User: The target is a nuclear transport factor 2 family protein from Rhodohalobacter.

Target sequence: MKKLTWFLLILLSTSPIMAQSFEESMDESDDVRETIMTLFEGMESADGDVLRSVLDENATLHTVKSTETGTELDETDISSFIESVEGSEPGTLIEEILYISVNVDGDLATAWMDYHFYRGVEFSHCGVNSMNLIRKAGEWKIFSIVDTRRTEDCME

Starting minibinder: MKKMSEFDEEFLEKNPETRALMEELEELFEQFEASEDPEEKRELAEQILEVMNAIVKSGAFSFEEEDYLKEVAKIVIEVLQ

Predicted complex (target, then binder):
């Protein structure tokens, strides 16, 4: 004789699924944001190992520059960037993020952020960072950084 | 709870879809807080979650929106459990 279970078939509402979906998506976004903030913490602390922990080994860094003769795309070698940070005094390279938006699609993330950059207490420039990130073995790594730089019309 | 007028206005001006969703969310949450009917609060909580999921899925939200979404989630998810 099969036992009849007293449990009613619970009509699955969308509420538990929506709550779980929200929490999972927010957790993914938080992980990406944390990876990005770790890069800037590594810059401020002059810690190249922190930078290496969040940069993909093939990461690229570019700057879109507007000059009087036109637009240029400059590339900085990632190892040269890390060495420059390691050569600074802690507390010198300060990147303040004002606004950031993040998109996640599986193991790809993109981020767009407005920033101010300081050398110690001295304002240097502002602009945008555009970043691409990849998730490998459960860890996010930044593989592309493109920035703009200006001293006028900064986001506030 | 934080009001829409206290958010990062410059970000929202550049992200009008997020602004619209945040305005809808704030209106729904005010109705949720004002309601004394448990069934109505549950229905509003479900609508609030739909809007919050749309914001998160868009990826176009910043630190102040993130903080607001987390606070609302704590309150409304409790009602739905």
């Amino acid at each position: 004789m099969k036992k009849l279970t007293w449990f009613l078939l619970i009509l699955l509402s969308t509420s538990p699924i929506m709550a779980q979906s929200f929490e999972e998506s927010m957790d993914e976004s938080d992980d990406v944001r944390e990876t990005i903030m770790t890069l800037f913490e590594g810059m401020e602390s002059a810690d190249g190992d922190v930078l290496r922990s969040v940069l993909d080994e093939n990461a690229t860094l570019h700057t879109v520059k507007s000059t009087e003769t036109g637009t240029e795309l400059d590339e900085t070698d990632i190892s040269s960037f890390i060495e420059s940070v390691e050569g600074s005094e802690p507390g010198t390279l300060i990147e303040e993020i004002l606004y950031i938006s993040v998109n996640v699609d599986g193991d790809l993330a993109t981020a767009w952020m407005d920033y101010h950059f300081y050398r110690g207490v001295e304002f240097s420039h502002c602009g945008v960072n555009s970043m691409n990130l990849i998730r490998k073995a459960g860890e996010w790594k930044i593989f592309s950084i493109v920035d703009t730089r200006r001293t006028e019309d900064c986001m506030e | 709870m934080k009001k829409m007028s206290e958010f990062d206005e410059e970000f929202l001006e550049k992200n009008p879809e997020t602004r619209a969703l945040m305005e809808e969310l704030e209106e729904l949450f005010e109705q949720f807080e004002a309601s004394e009917d448990p069934e109505e609060k549950r229905e509003l909580a479900e609508q609030i979650l739909e809007v919050m999921n749309a914001i998160v899925k868009s990826g176009a939200f910043s630190f102040e929106e993130e903080d607001y979404l987390k606070e609302v989630a704590k309150i409304v998810i409790e009602v739905l459990q």

All structures and binding changes here are computed predictions, not measurements.

What does the binder replacement p.Ile77Arg do to binding?

Expert: It weakens predicted binding, so the starting sequence remains the working design. Ile77, in binder helix 4, rests against the target's Ala19 and Glu23. With arginine, the model cannot place the binder reliably. A long, charged side chain may suit this spot less than a compact hydrophobic one, despite the nearby glutamate.

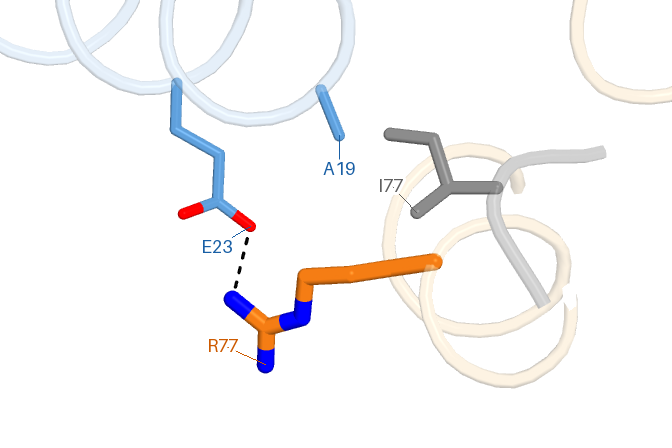
Close-up of p.Ile77Arg, with the old side chain gray, the new one orange, and target residues Ala19 and Glu23 blue. Throughout, dashed lines are the polar contacts of just the one model drawn; the description keeps to bonds found in a majority of the models.

User: Should the p.Asn53Ala mutant bind worse than the working design?

Expert: Yes, it is predicted to bind worse, and Asn53 stays. From binder helix 3, it hydrogen-bonds to the target's Ser21 and the backbone of Met18 and Phe22, and also touches Phe22. Alanine's methyl group cannot make those bonds, which may be why the mutant has no dependable modelled arrangement.

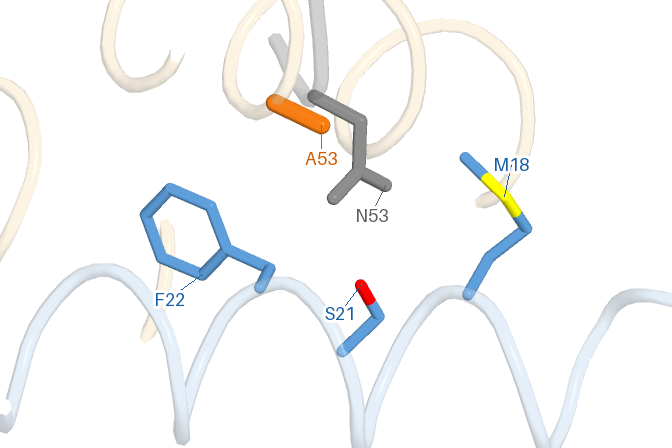
The p.Asn53Ala replacement beside target Met18, Ser21 and Phe22.

User: Does p.Ala73Tyr retain, exceed or fall short of the working design's binding?

Expert: It exceeds it in the prediction and is carried forward. Ala73 in binder helix 4 touches only the target's Phe22. Tyrosine also reaches target Ala19 and Glu23, hydrogen-bonding to the Ala19 backbone and to Glu23. Its ring and hydroxyl seem to outweigh the losses: binder Ile77 leaves those same two residues, and binder Glu46 leaves target Met18.

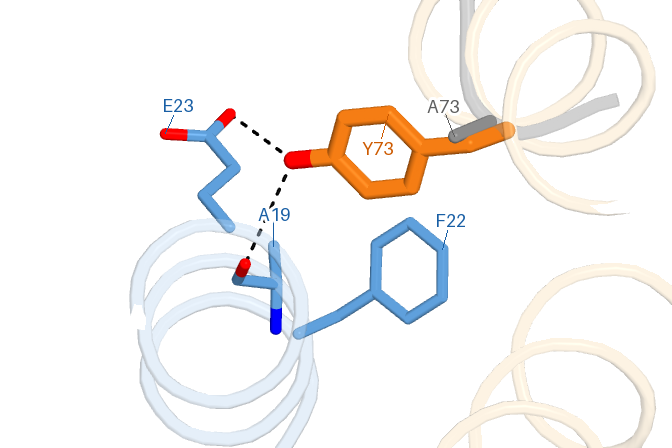
The p.Ala73Tyr replacement with target Ala19, Phe22 and Glu23.

User: What does p.Leu80Met do to binding?

Expert: Nothing notable; predicted binding holds steady and Leu80 stays. This leucine in binder helix 4 only grazes the target's Ser15, while methionine makes fuller contact. Elsewhere the binder gains contacts with target Met18, Ile97 and Tyr99 and loses some with Arg33, with no evident net benefit.

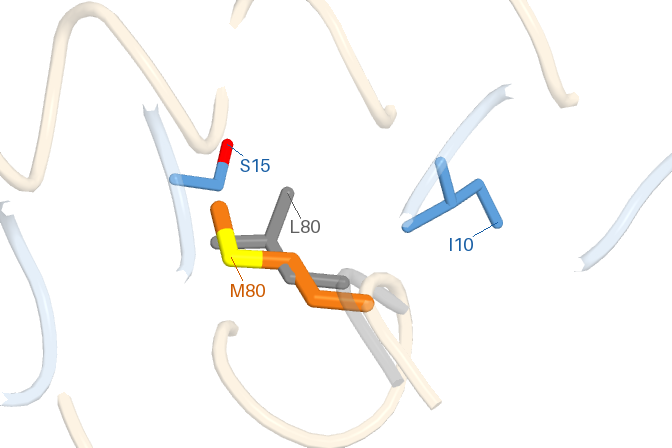
The p.Leu80Met replacement with target Ile10 and Ser15, the old binder laid onto the new pose.

User: Should we expect p.Met52Lys/p.Phe63Asn to bind worse than the working design?

Expert: Yes, far worse by prediction, so neither replacement is kept. Met52 in binder helix 3 lies against target Phe22, and Phe63 in binder helix 4 against target Arg33 and Ile100. The mutant cannot be positioned with confidence. Trading hydrophobic side chains for charged or polar ones probably undermines both patches, though the blame cannot be divided.

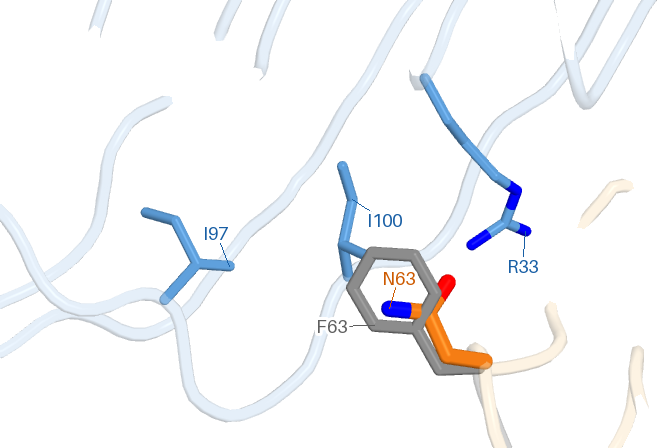
The p.Phe63Asn replacement with target Arg33, Ile97 and Ile100, the mutant laid onto the earlier design's pose.

User: Determine whether p.Val56Met matches, beats or trails the working design.

Expert: It beats it in predicted binding, and Met56 joins the working design. At this position in binder helix 3, both side chains touch the target's Phe22, Ser25 and Met26. Elsewhere, binder Phe11 shifts from target Ser101 to Tyr99, binder Phe61 leaves target Met26, and binder Ser58 loses a backbone hydrogen bond to target Asn103. These contacts do not explain the gain, although flexible methionine may fill the space more snugly.

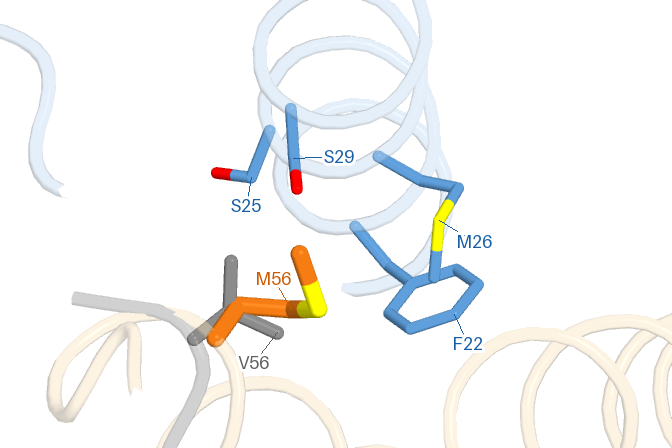
The p.Val56Met replacement with target Phe22, Ser25, Met26 and Ser29.

User: How does p.Leu69Tyr affect binding?

Expert: It greatly weakens modelled binding and is dropped. Leu69 in binder helix 4 sits against the target's Met26, whereas tyrosine leaves the binder's placement uncertain. Its rigid ring and polar hydroxyl may be hard to accommodate in this hydrophobic spot.

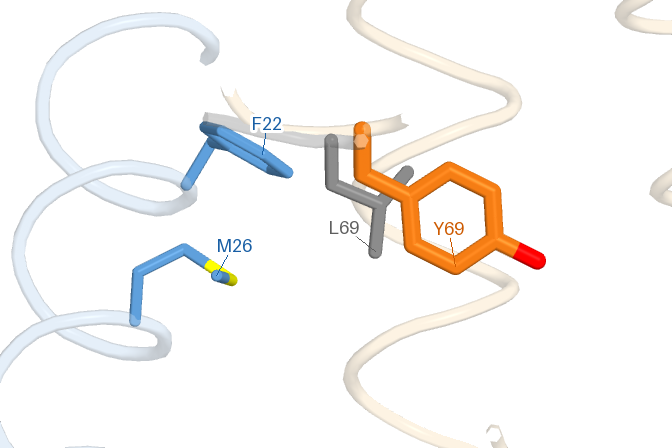
The p.Leu69Tyr replacement beside target Phe22 and Met26.

User: Is p.Met56Tyr likely to bind worse than the working design?

Expert: Yes, its predicted binding is far worse, so Met56 stays. That methionine in binder helix 3 meets target Phe22, Ser25 and Met26, and no reliable complex emerges with tyrosine. Since valine is accommodated and methionine does better, the site seems to accept extra length but not this bulky ring.

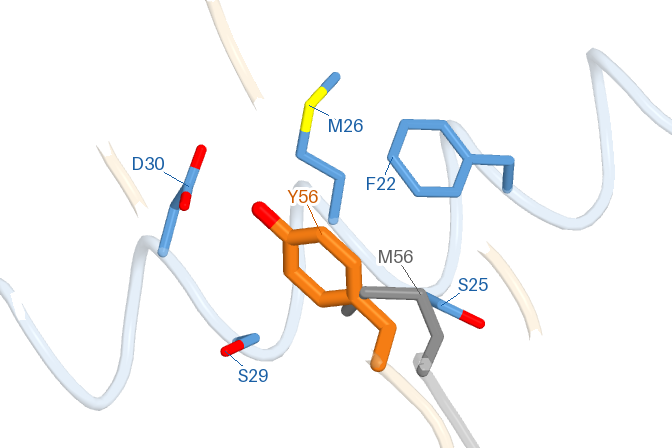
The p.Met56Tyr replacement with target Phe22, Ser25, Met26, Ser29 and Asp30.

User: Does p.Glu66Arg retain, exceed or fall short of the current binding?

Expert: It is predicted to exceed it, and Arg66 enters the working design. Glu66 in binder helix 4 touches target Met26 but puts a negative charge near target Asp30. Arginine keeps the Met26 contact and forms a salt bridge with Asp30. Turning repulsion into attraction is the likely reason for the gain.

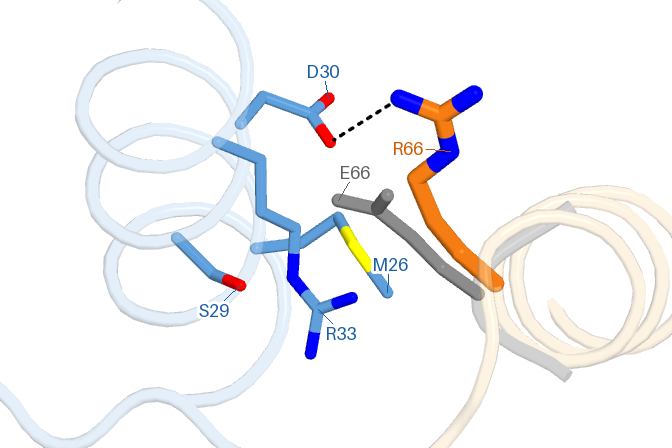
The p.Glu66Arg replacement with target Met26, Ser29, Asp30 and Arg33.

User: What does p.Asn15Leu do to binding?

Expert: Computed binding stays about level, and Asn15 remains. This binder loop residue touches and hydrogen-bonds to target Tyr99. Leucine gives up the bond but contacts both Tyr99 and target Met155, and binder Arg19 also reaches Tyr99. Other binder residues lose links to target Val102, Asp114 and Met155, so gains and losses may cancel.

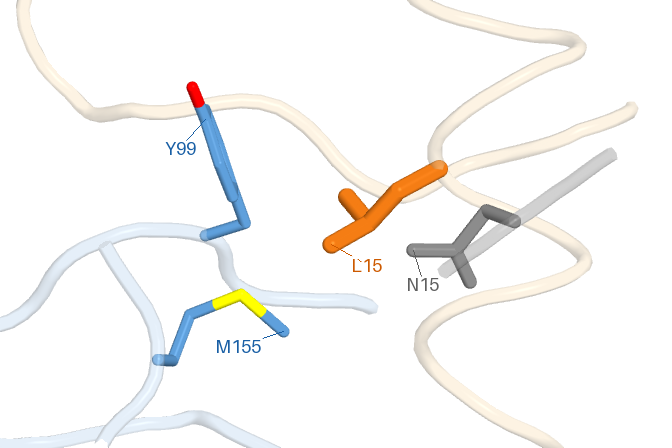
The p.Asn15Leu replacement beside target Tyr99 and Met155.

User: Should p.Pro16Gly bind worse than the working design?

Expert: No, it is expected to bind about the same, and Pro16 stays. Neither residue at this position in binder helix 2 keeps a consistent contact with the target. Binder Glu10 loses touch with target Met155, apparently at little cost.

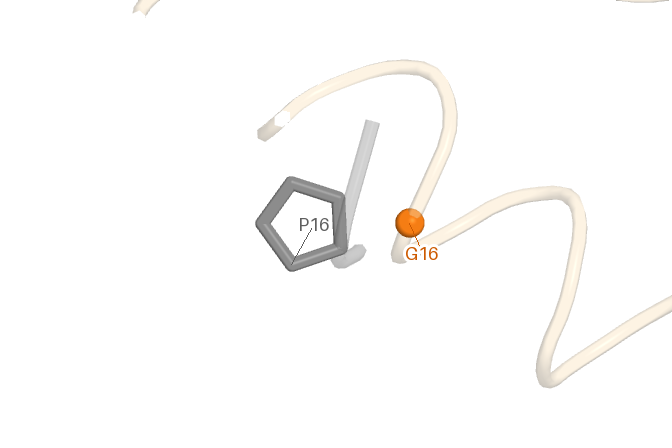
The p.Pro16Gly replacement, with no target residue close enough to be drawn.

User: Determine whether p.Met4Asn/p.Glu50Gln matches, beats or trails the working design.

Expert: It roughly matches it in predicted binding, and neither replacement is adopted. Position 4, in a binder loop, has no lasting target contact either way. At position 50 in binder helix 3, glutamine touches target Met18 as glutamate does, suggesting that this contact does not need the charge.

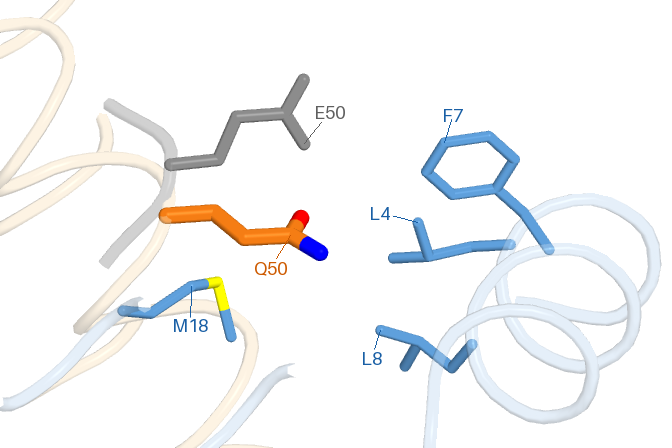
The p.Glu50Gln replacement with target Leu4, Phe7, Leu8 and Met18.

User: What is the effect of p.Phe7Leu/p.Leu69Met?

Expert: It greatly strengthens predicted binding, and both replacements are carried forward. Binder loop position 7 makes no stable target contact before or after. In binder helix 4, Met69 touches target Phe22 as well as Met26, where leucine reaches only Met26.

Binder Asp8 also gains contact with target Tyr99, and binder Ser62 a hydrogen bond to the target's Ile100 backbone. A salt bridge to target Asp114 and hydrogen bonds to target Ser21 and Arg33 are lost. Pliable methionine plausibly fits where tyrosine does not, but neither replacement is tested alone, so the credit belongs to the pair.

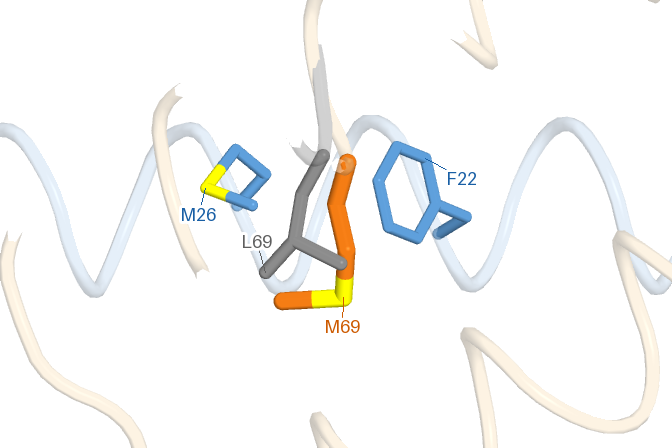
The p.Leu69Met replacement beside target Phe22 and Met26.

User: Would p.Phe63Met bind worse than the working design?

Expert: Yes, the prediction is worse, so Phe63 stays. Its ring, in binder helix 4, now spans Ile97, Leu98 and Ile100 on a target strand, while methionine reaches only Ile100. Binder Asn53 regains its hydrogen bond to target Ser21, but that apparently cannot make up for the broad aromatic surface.

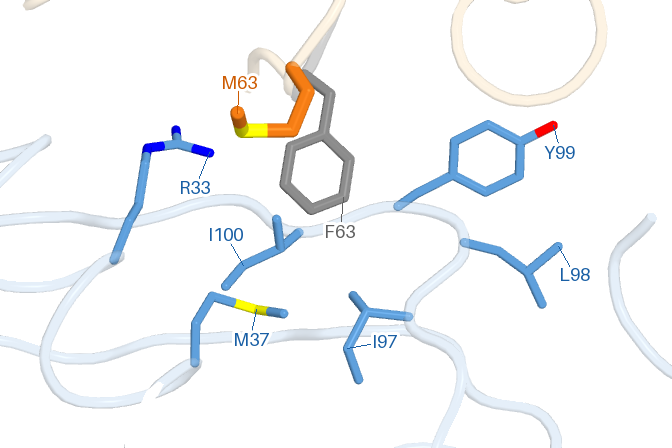
The p.Phe63Met replacement with target Arg33, Met37, Ile97, Leu98, Tyr99 and Ile100.

User: Does p.Phe61Ile/p.Ser62Tyr retain, exceed or fall short of the working design's binding?

Expert: It falls far short in the model, and both replacements are discarded. In this binder loop, isoleucine preserves Phe61's contact and backbone hydrogen bond with target Arg33. Tyr62 touches target Tyr99 and Ile100, but loses serine's hydrogen bond to the Ile100 backbone. That loss or crowding could matter, yet hydrogen bonds to target Ser21, Tyr99 and Ser101 appear elsewhere. The contacts do not account for so large a drop or show which replacement causes it.

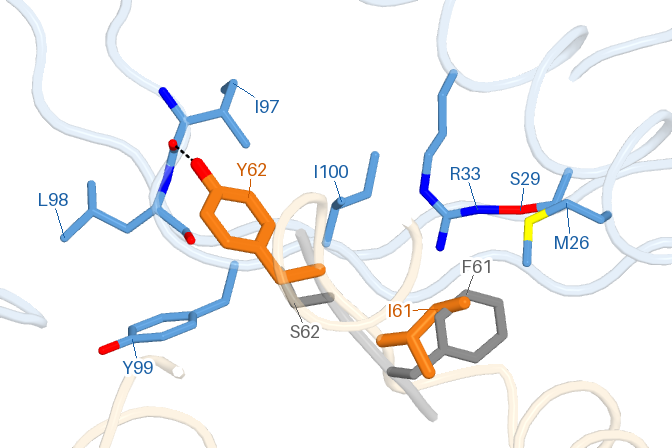
The p.Phe61Ile/p.Ser62Tyr replacements with target residues including Arg33, Tyr99 and Ile100.

User: What does p.Gly59Glu do to binding?

Expert: It sharply weakens predicted binding, so Gly59 stays. This binder loop glycine forms a backbone-to-backbone hydrogen bond with Val102 on a target strand. With glutamate, the model finds no convincing placement. The close approach may require glycine's tiny size or its unusual backbone freedom.

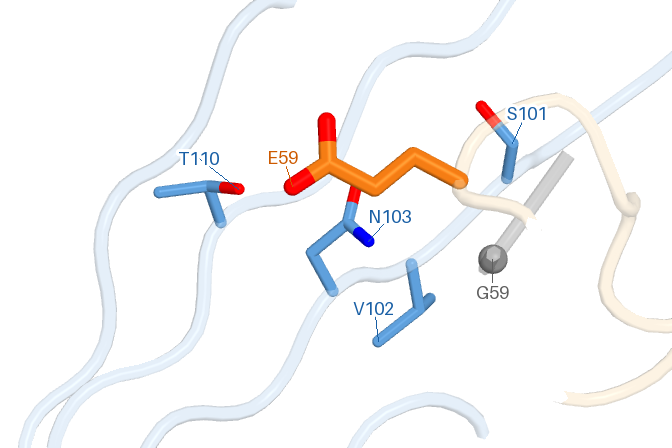
The p.Gly59Glu replacement with target Ser101, Val102, Asn103 and Thr110, the mutant laid onto the earlier design's pose.

User: Which design comes out best overall?

Expert: The one carrying p.Phe7Leu/p.Val56Met/p.Glu66Arg/p.Leu69Met/p.Ala73Tyr. It is predicted to bind far better than the start, with a confidently modelled interface.

Final sequence: MKKMSELDEEFLEKNPETRALMEELEELFEQFEASEDPEEKRELAEQILEVMNAIMKSGAFSFEERDYMKEVYKIVIEVLQ

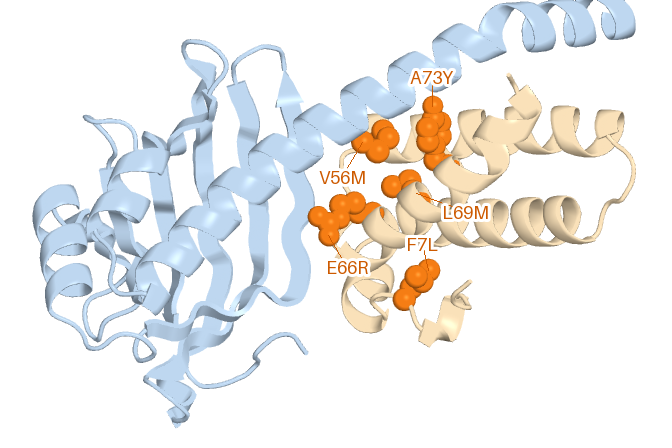
The whole final complex, with the target pale blue, the binder pale orange, and side chains that differ from the start as orange spheres.

User: What does this target want from a binder?

Expert: Along the target helix bearing Phe22 and Met26, the predictions favor flexible hydrophobic side chains: methionine at binder position 56, and probably at 69, though that evidence comes paired with Leu7. Around them, they favor binder Asn53 for hydrogen bonds to the target backbone, Tyr73 to reach target Ala19 and Glu23, and a positive Arg66 opposite target Asp30.

Along the target strand from Ile97 to Asn103, they favor an aromatic ring at binder position 63 and glycine at 59. Binder Met52, Phe61 and Ser62 also look worth keeping, although each is changed only as part of a pair.

The predictions argue against tyrosine at binder positions 56 and 69, alanine at 53, glutamate at 59, methionine at 63, polar residues at 52 and 63 together and, at least in the starting design, arginine at 77. The replacements tried at binder positions 4, 15, 16, 50 and 80 make little predicted difference.